Q: What is the target?

A: It is the YitH acetyltransferase (GNAT) domain-containing protein of an Oscillospiraceae bacterium, possibly just one domain of it. The site is mostly helical, with a strand and some loops alongside, and mixes hydrophobic side chains with charged ones.

Q: Here is the target sequence: MLEMKPVRNPGLILQLFEKEKIPFSEGCGAFGIAQGETLLGYCLFRMGPAVKMLAIRCEDRFLLDGLLRAALNHSSLSGAAEADFSAISGPMRESLDQLGYFKKEPLPIEWFFSACKPCKGMI

And here is the starting design, an 87-residue minibinder: GPRIEKSEKIADDLLELGKELKAKVKAGKMSKKDAVKELNKAAVKALSELKKIMEAPDITEEEKQAAINARHRVFDTMIFFTTFLQQ

This is the structural model for those sequences.
Amino acid sequence: MLEMKPVRNPGLILQLFEKEKIPFSEGCGAFGIAQGETLLGYCLFRMGPAVKMLAIRCEDRFLLDGLLRAALNHSSLSGAAEADFSAISGPMRESLDQLGYFKKEPLPIEWFFSACKPCKGMI
Amino acid sequence: GPRIEKSEKIADDLLELGKELKAKVKAGKMSKKDAVKELNKAAVKALSELKKIMEAPDITEEEKQAAINARHRVFDTMIFFTTFLQQ
């Protein structure tokens, strides 16, 4: 089963932050896309009025967009209005640009979801 | 065009399934767990079909954009369905 959800295991969260060499602090979390027990991608973030994306790893570019949309939805439900991708560099930044994540900086989350034909009747 | 129509139908069909499953869960006719499994199976198939459309060697930019939009809709259906059931 393909799932896009917060990483709930505290040990795994800390392992991912250590792997990315990012200090863990208050408001930090991780969001993942997984097939069963296999983690296919993740992002590390710090919550705030603008959620800051600290690291993003997903080799399958087809899944990257789903990972990020799910992470932004999660952040919005937790109180974030915008997403800040300023910490993302290298090939991942290029991928995000091609997916349209830099059309506005910082990215207004509600605006970003409304820019695509929404899922009528699901909400 | 046929690819654009196919991309849109893939997203539309998943959304209609999501609405049907939501109604069944609300009526007590289906468990949340079973509904999530059924939607997930259909969504994975939808994503696979969209990937094949996007990998067509003669795909036009218009056709590619329609498939990307359908992919967004498929992911949004999965996200909102899961979010809604957790409320």

How do they meet?

A: All structures and outcomes here are computed predictions, not experimental measurements. The binder's third helix supplies most of the interface, lying against target residues that include F62, D65, R69 and F113. Its second helix reaches the target's N-terminus and F62, and its first meets the C-terminal end around M122.

Q: K19L with I79L in the binder: good idea or bad idea?

A: Bad idea; predicted binding drops. Binder I79 rests against target R69, A70 and N73, whereas leucine trades N73 for M4. At binder position 19, leucine loses the lysine's contact with target G121, and nearby K22 loses its hydrogen bond to the target's M122 backbone. Contacts around target F62 also shuffle. Either change could be responsible, and the starting sequence remains the working design.

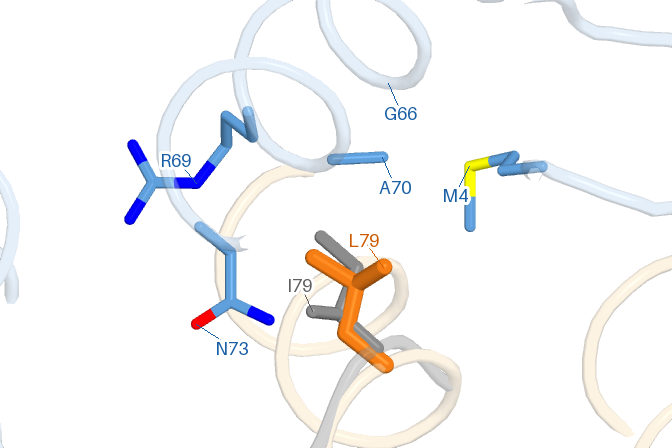
Binder I79L near target M4, G66, R69, A70 and N73, with the old side chain in gray, the new one in orange and target residues in blue. Here and below, any dashes link polar atoms that lie close in one sampled model; the text follows the consensus of the predictions, so the two can differ.

Q: Categorise binder N69R: affinity-enhancing, affinity-reducing or affinity-neutral.

A: Affinity-neutral, by prediction. Neither asparagine nor arginine makes lasting contact with the target from this spot on the third helix, so the added charge seems to have no partner. The change is not kept.

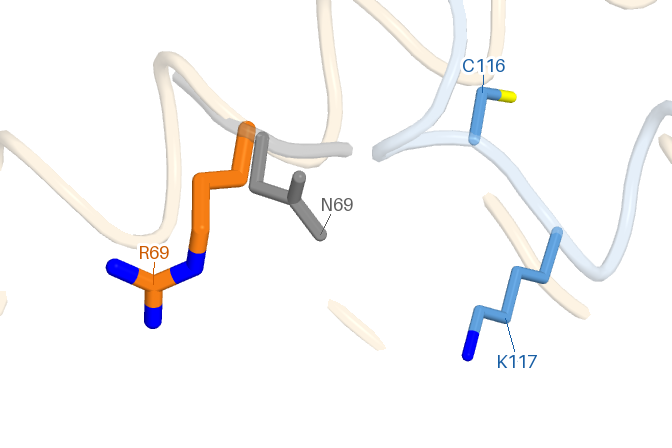
Binder N69R, shown with target C116 and K117.

Q: Would H72D be expected to compromise the binder's hold?

A: Yes, severely, in the prediction. Binder H72 hydrogen-bonds to target D65 and leans on R69. With aspartate there, the mutant cannot be placed reliably on the target, so its contacts are unknown. A plausible cause is that a hydrogen-bond partner for D65 has become a negative charge that repels it.

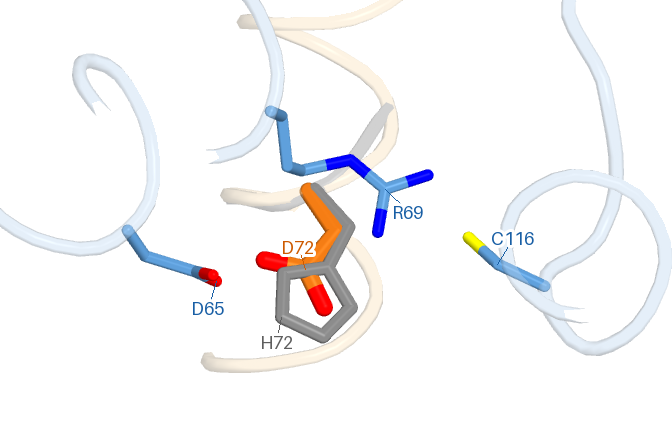
Binder H72D laid onto the earlier design's pose, with target D65, R69 and C116.

Q: Could F75L give the binder a tighter predicted hold?

A: No, a far looser one is expected. The ring of binder F75 lies against target M4, L63 and G66, and glycine's lack of a side chain lets a large group come close to the helix. The leucine mutant has no dependable binding arrangement. Leucine is hydrophobic too, so the ring's size and flat shape probably matter.

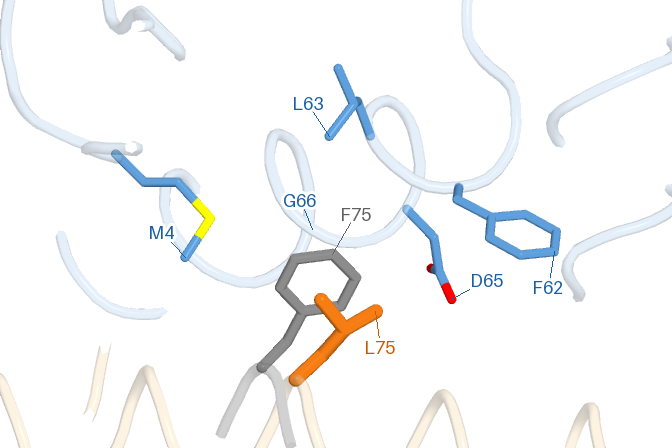
Binder F75L, with target M4, F62, L63, D65 and G66.

Q: Is pairing N40K with N69Q in the binder a good idea or a bad one?

A: Bad idea; modelled binding drops sharply. Binder N40, on the second helix, touches target M1 and hydrogen-bonds to the backbone of L2. Lysine keeps the M1 contact and forms a salt bridge with target E3, but gives up the backbone bond. The new glutamine stays clear of the target, as the asparagine did. The lost bond is the likelier cause, though the changes are not separated.

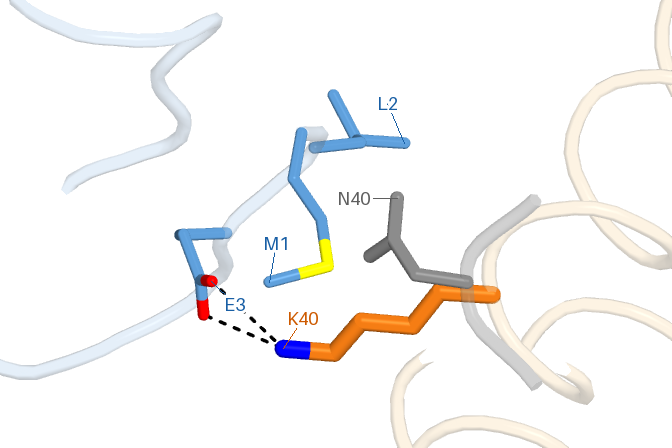
Binder N40K beside target M1, L2 and E3.

Q: Which category does binder F84I fall into?

A: Affinity-reducing, as computed. F84, near the end of the third helix, only grazes target M122, and isoleucine makes no persistent contact. The larger losses are elsewhere: binder F80 leaves target F113 and C119, and binder K22 loses its bond to the M122 backbone. The ring may help by supporting its neighbours.

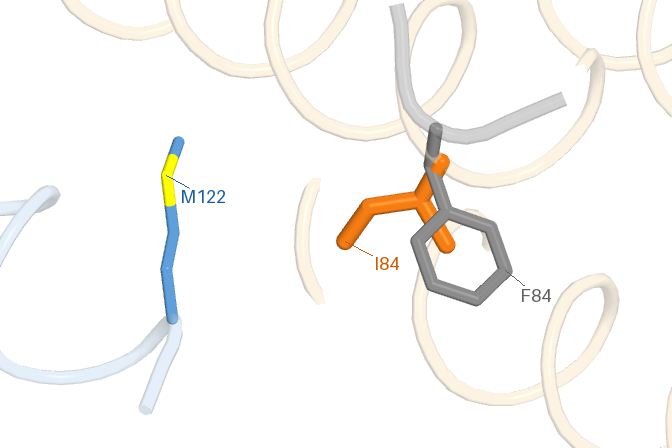
Binder F84I near target M122.

Q: Is T83N likely to compromise the modelled hold?

A: Unlikely; the predicted hold stays about the same. Binder T83 hydrogen-bonds to target N73, while asparagine merely brushes N73 and L77. That bond appears dispensable, but nothing is gained, so the working design keeps threonine.

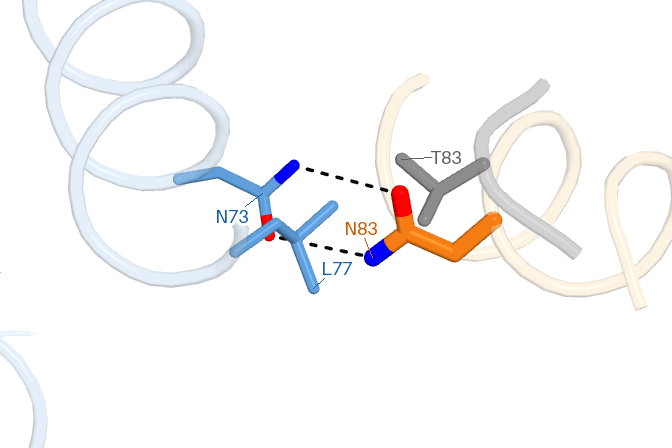
Binder T83N beside target N73 and L77.

Q: Could L15Y tighten the predicted hold?

A: No, it is expected to loosen. Binder L15, on the first helix, sits against target M122, whereas tyrosine meets C119. Binder F80 then loses target C119 and F113, and the bond from binder K22 to the M122 backbone disappears. The bigger ring may be crowding a corner that leucine fits.

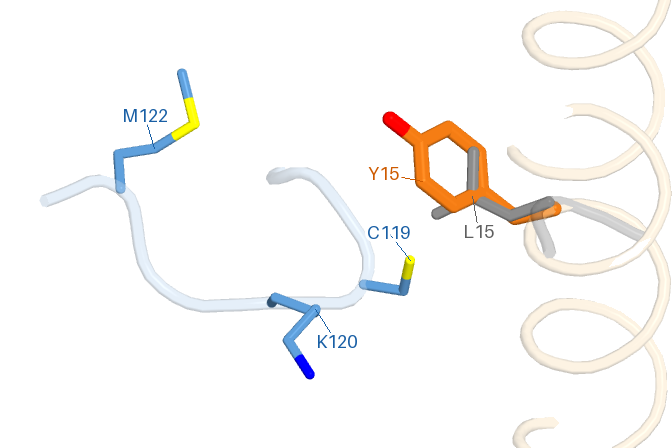
Binder L15Y, with target C119, K120 and M122.

Q: I79Y together with F81L: good idea or bad?

A: Bad idea; predicted binding falls a long way. Tyrosine at binder position 79 keeps target A70 and N73, reaches F31, H74 and L77, and hydrogen-bonds to the H74 backbone, but it leaves R69. Leucine at 81 touches target M122, as phenylalanine did. Binder F80 loses target F113. The contacts do not clearly explain so large a drop or show which change causes it.

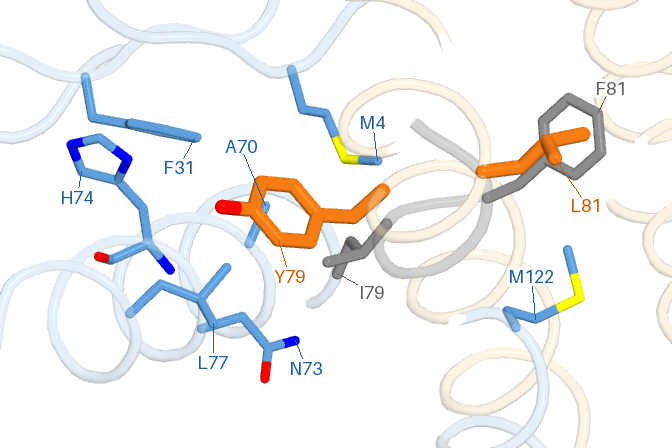
Binder I79Y and F81L, with target M4, F31, A70, N73, H74, L77 and M122.

Q: How would you categorise binder T77V?

A: Affinity-enhancing, in the prediction. T77, on the third helix, only skims target C119 and M122, while valine settles against M122. The two side chains are nearly the same shape, but valine has a methyl in place of the hydroxyl, which probably suits the greasy methionine better. This mutant becomes the working design.

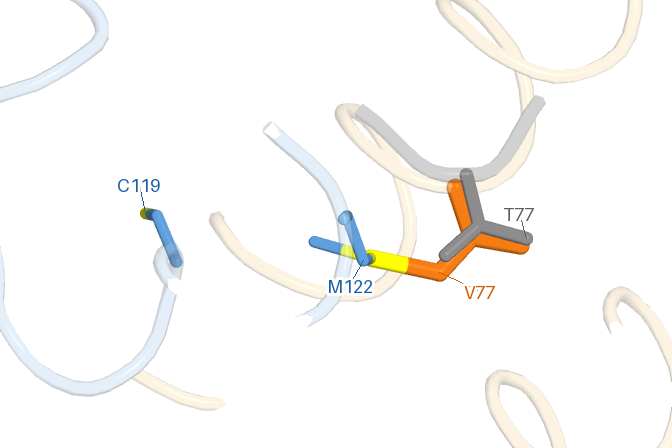
Binder T77V beside target C119 and M122.

Q: Would V36L with I68V compromise the binder's predicted hold?

A: Unlikely; it is expected to tighten. Valine and leucine at binder position 36, on the second helix, both touch target M1, and binder K37 now joins them. Neither residue at binder position 68 stays in contact with the target. The longer leucine may cover M1 better, but neither change can be credited alone. Both enter the working design.

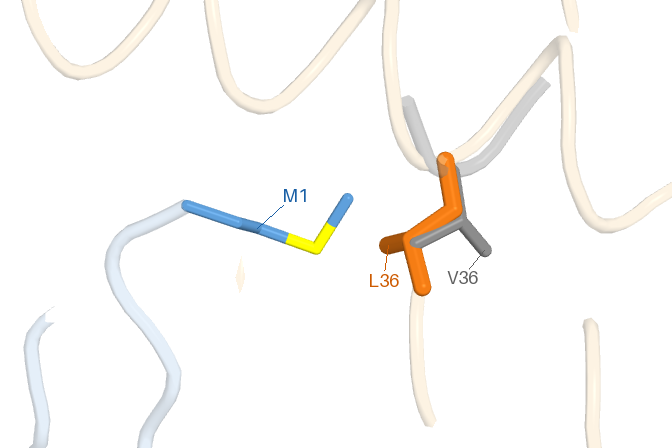
Binder V36L next to target M1.

Q: Could K51H with D76V give a tighter modelled hold?

A: No, a looser one is predicted. In the working design, binder K51 forms a salt bridge with target D60, and binder D76 forms one with target R69. Both vanish. Histidine retains the contact with target F62, and valine retains C116 and C119 but loses F113. Removing the charge pairs probably does the harm, although their shares are unknown.

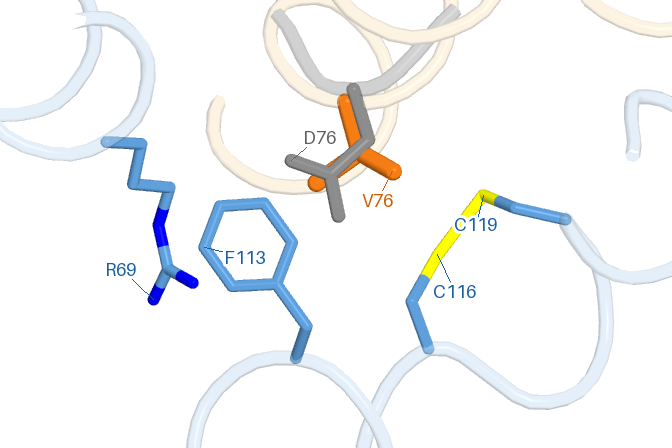
Binder D76V, with target R69, F113, C116 and C119.

Q: Binder H72R: good idea or bad idea?

A: Good idea; predicted affinity rises. Histidine's hydrogen bond to target D65 becomes a salt bridge. The longer arginine also lies along target R69 and F112 and hydrogen-bonds to the backbone of L99. These gains apparently outweigh its nearness to the positive charge of R69. Taken with the aspartate mutant, this suggests that D65 governs which charge suits the position. H72R joins the working design.

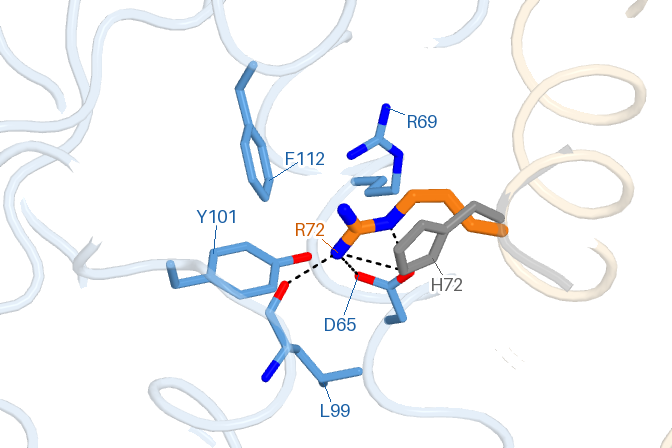
Binder H72R among target D65, R69, L99, Y101 and F112.

Q: Categorise binder R71W.

A: Affinity-reducing, according to the prediction. Arginine and tryptophan both rest on target F62 from the third helix, but in the mutant binder L47 loses F62 and binder F80 loses target K120. The rigid double ring may disturb the fit around F62 in a way the flexible arginine does not. R71 stays.

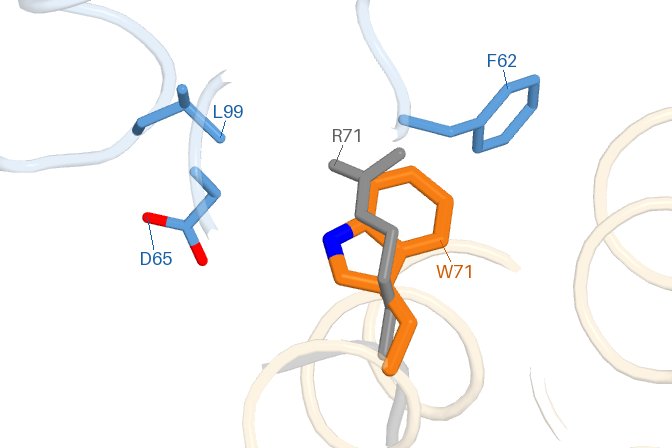
Binder R71W, with target F62, D65 and L99.

Q: Might N40D compromise the binder's computed hold?

A: Unlikely; the predicted hold is much the same. Aspartate is close to asparagine in shape, and keeps both the contact with target M1 and the hydrogen bond to the L2 backbone. The earlier lysine mutant lost that bond, so a short side chain able to make it seems to be what counts. The working design keeps N40.

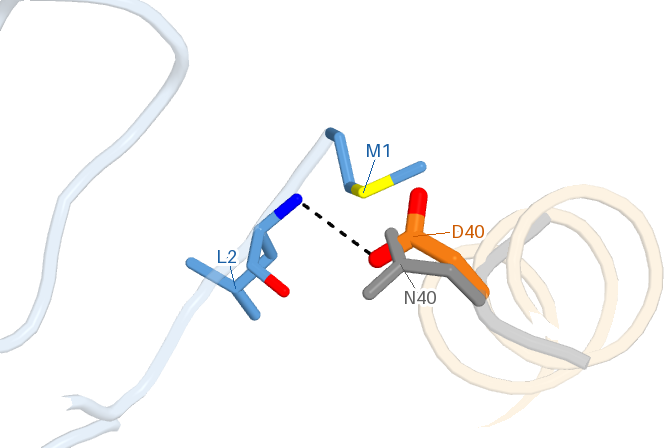
Binder N40D beside target M1 and L2.

Q: Could K19I with F75S tighten the predicted hold?

A: No, a much looser hold is expected, and the mutant has no reliable placement on the target. In the working design, binder K19 only grazes target M122, while binder F75 covers target M4, L63 and G66. Small, polar serine could hardly fill that space. Since F75L alone was so damaging, the lost ring is the likely cause, though K19I may contribute.

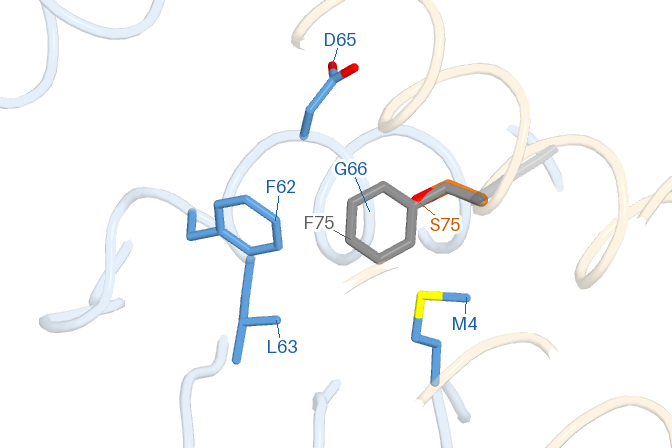
Binder F75S laid onto the earlier design's pose, with target M4, F62, L63, D65 and G66.

Q: Which design comes out best overall?

A: The one carrying V36L, I68V, H72R and T77V. It is predicted to bind far better than the start, with a confidently modelled interface.

Its sequence is: GPRIEKSEKIADDLLELGKELKAKVKAGKMSKKDALKELNKAAVKALSELKKIMEAPDITEEEKQAAVNARRRVFDVMIFFTTFLQQ

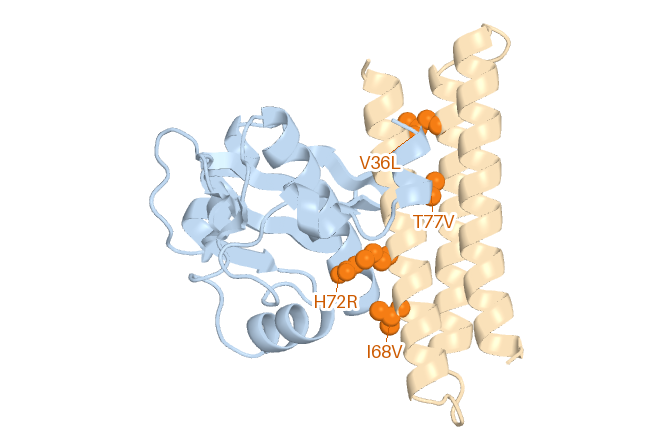
The whole final complex, with the target in pale blue, the binder in pale orange and the side chains that differ from the start as orange spheres.

Q: What does this target want from a binder?

A: The predictions favor an interface built on the third helix, with phenylalanine at binder position 75 over target M4, L63 and G66, and arginine at 72 paired with target D65. They favor keeping binder D76 and K51 opposite target R69 and D60, and isoleucine at 79, though these are only changed in pairs.

Toward the target's C-terminus, they favor valine at binder position 77 against M122, leucine at 15 and phenylalanine at 84, with binder F80 seated on target F113 and C119. At its N-terminus, they favor asparagine or aspartate at binder position 40 for the L2 backbone, and leucine at 36, which comes paired with valine at 68. Binder positions 69 and 83 appear more forgiving.

They weigh against a negative charge at binder position 72, smaller side chains at 75, and bulky rings at 15 or 71. They also caution against gaining new contacts at the expense of established backbone bonds and salt bridges.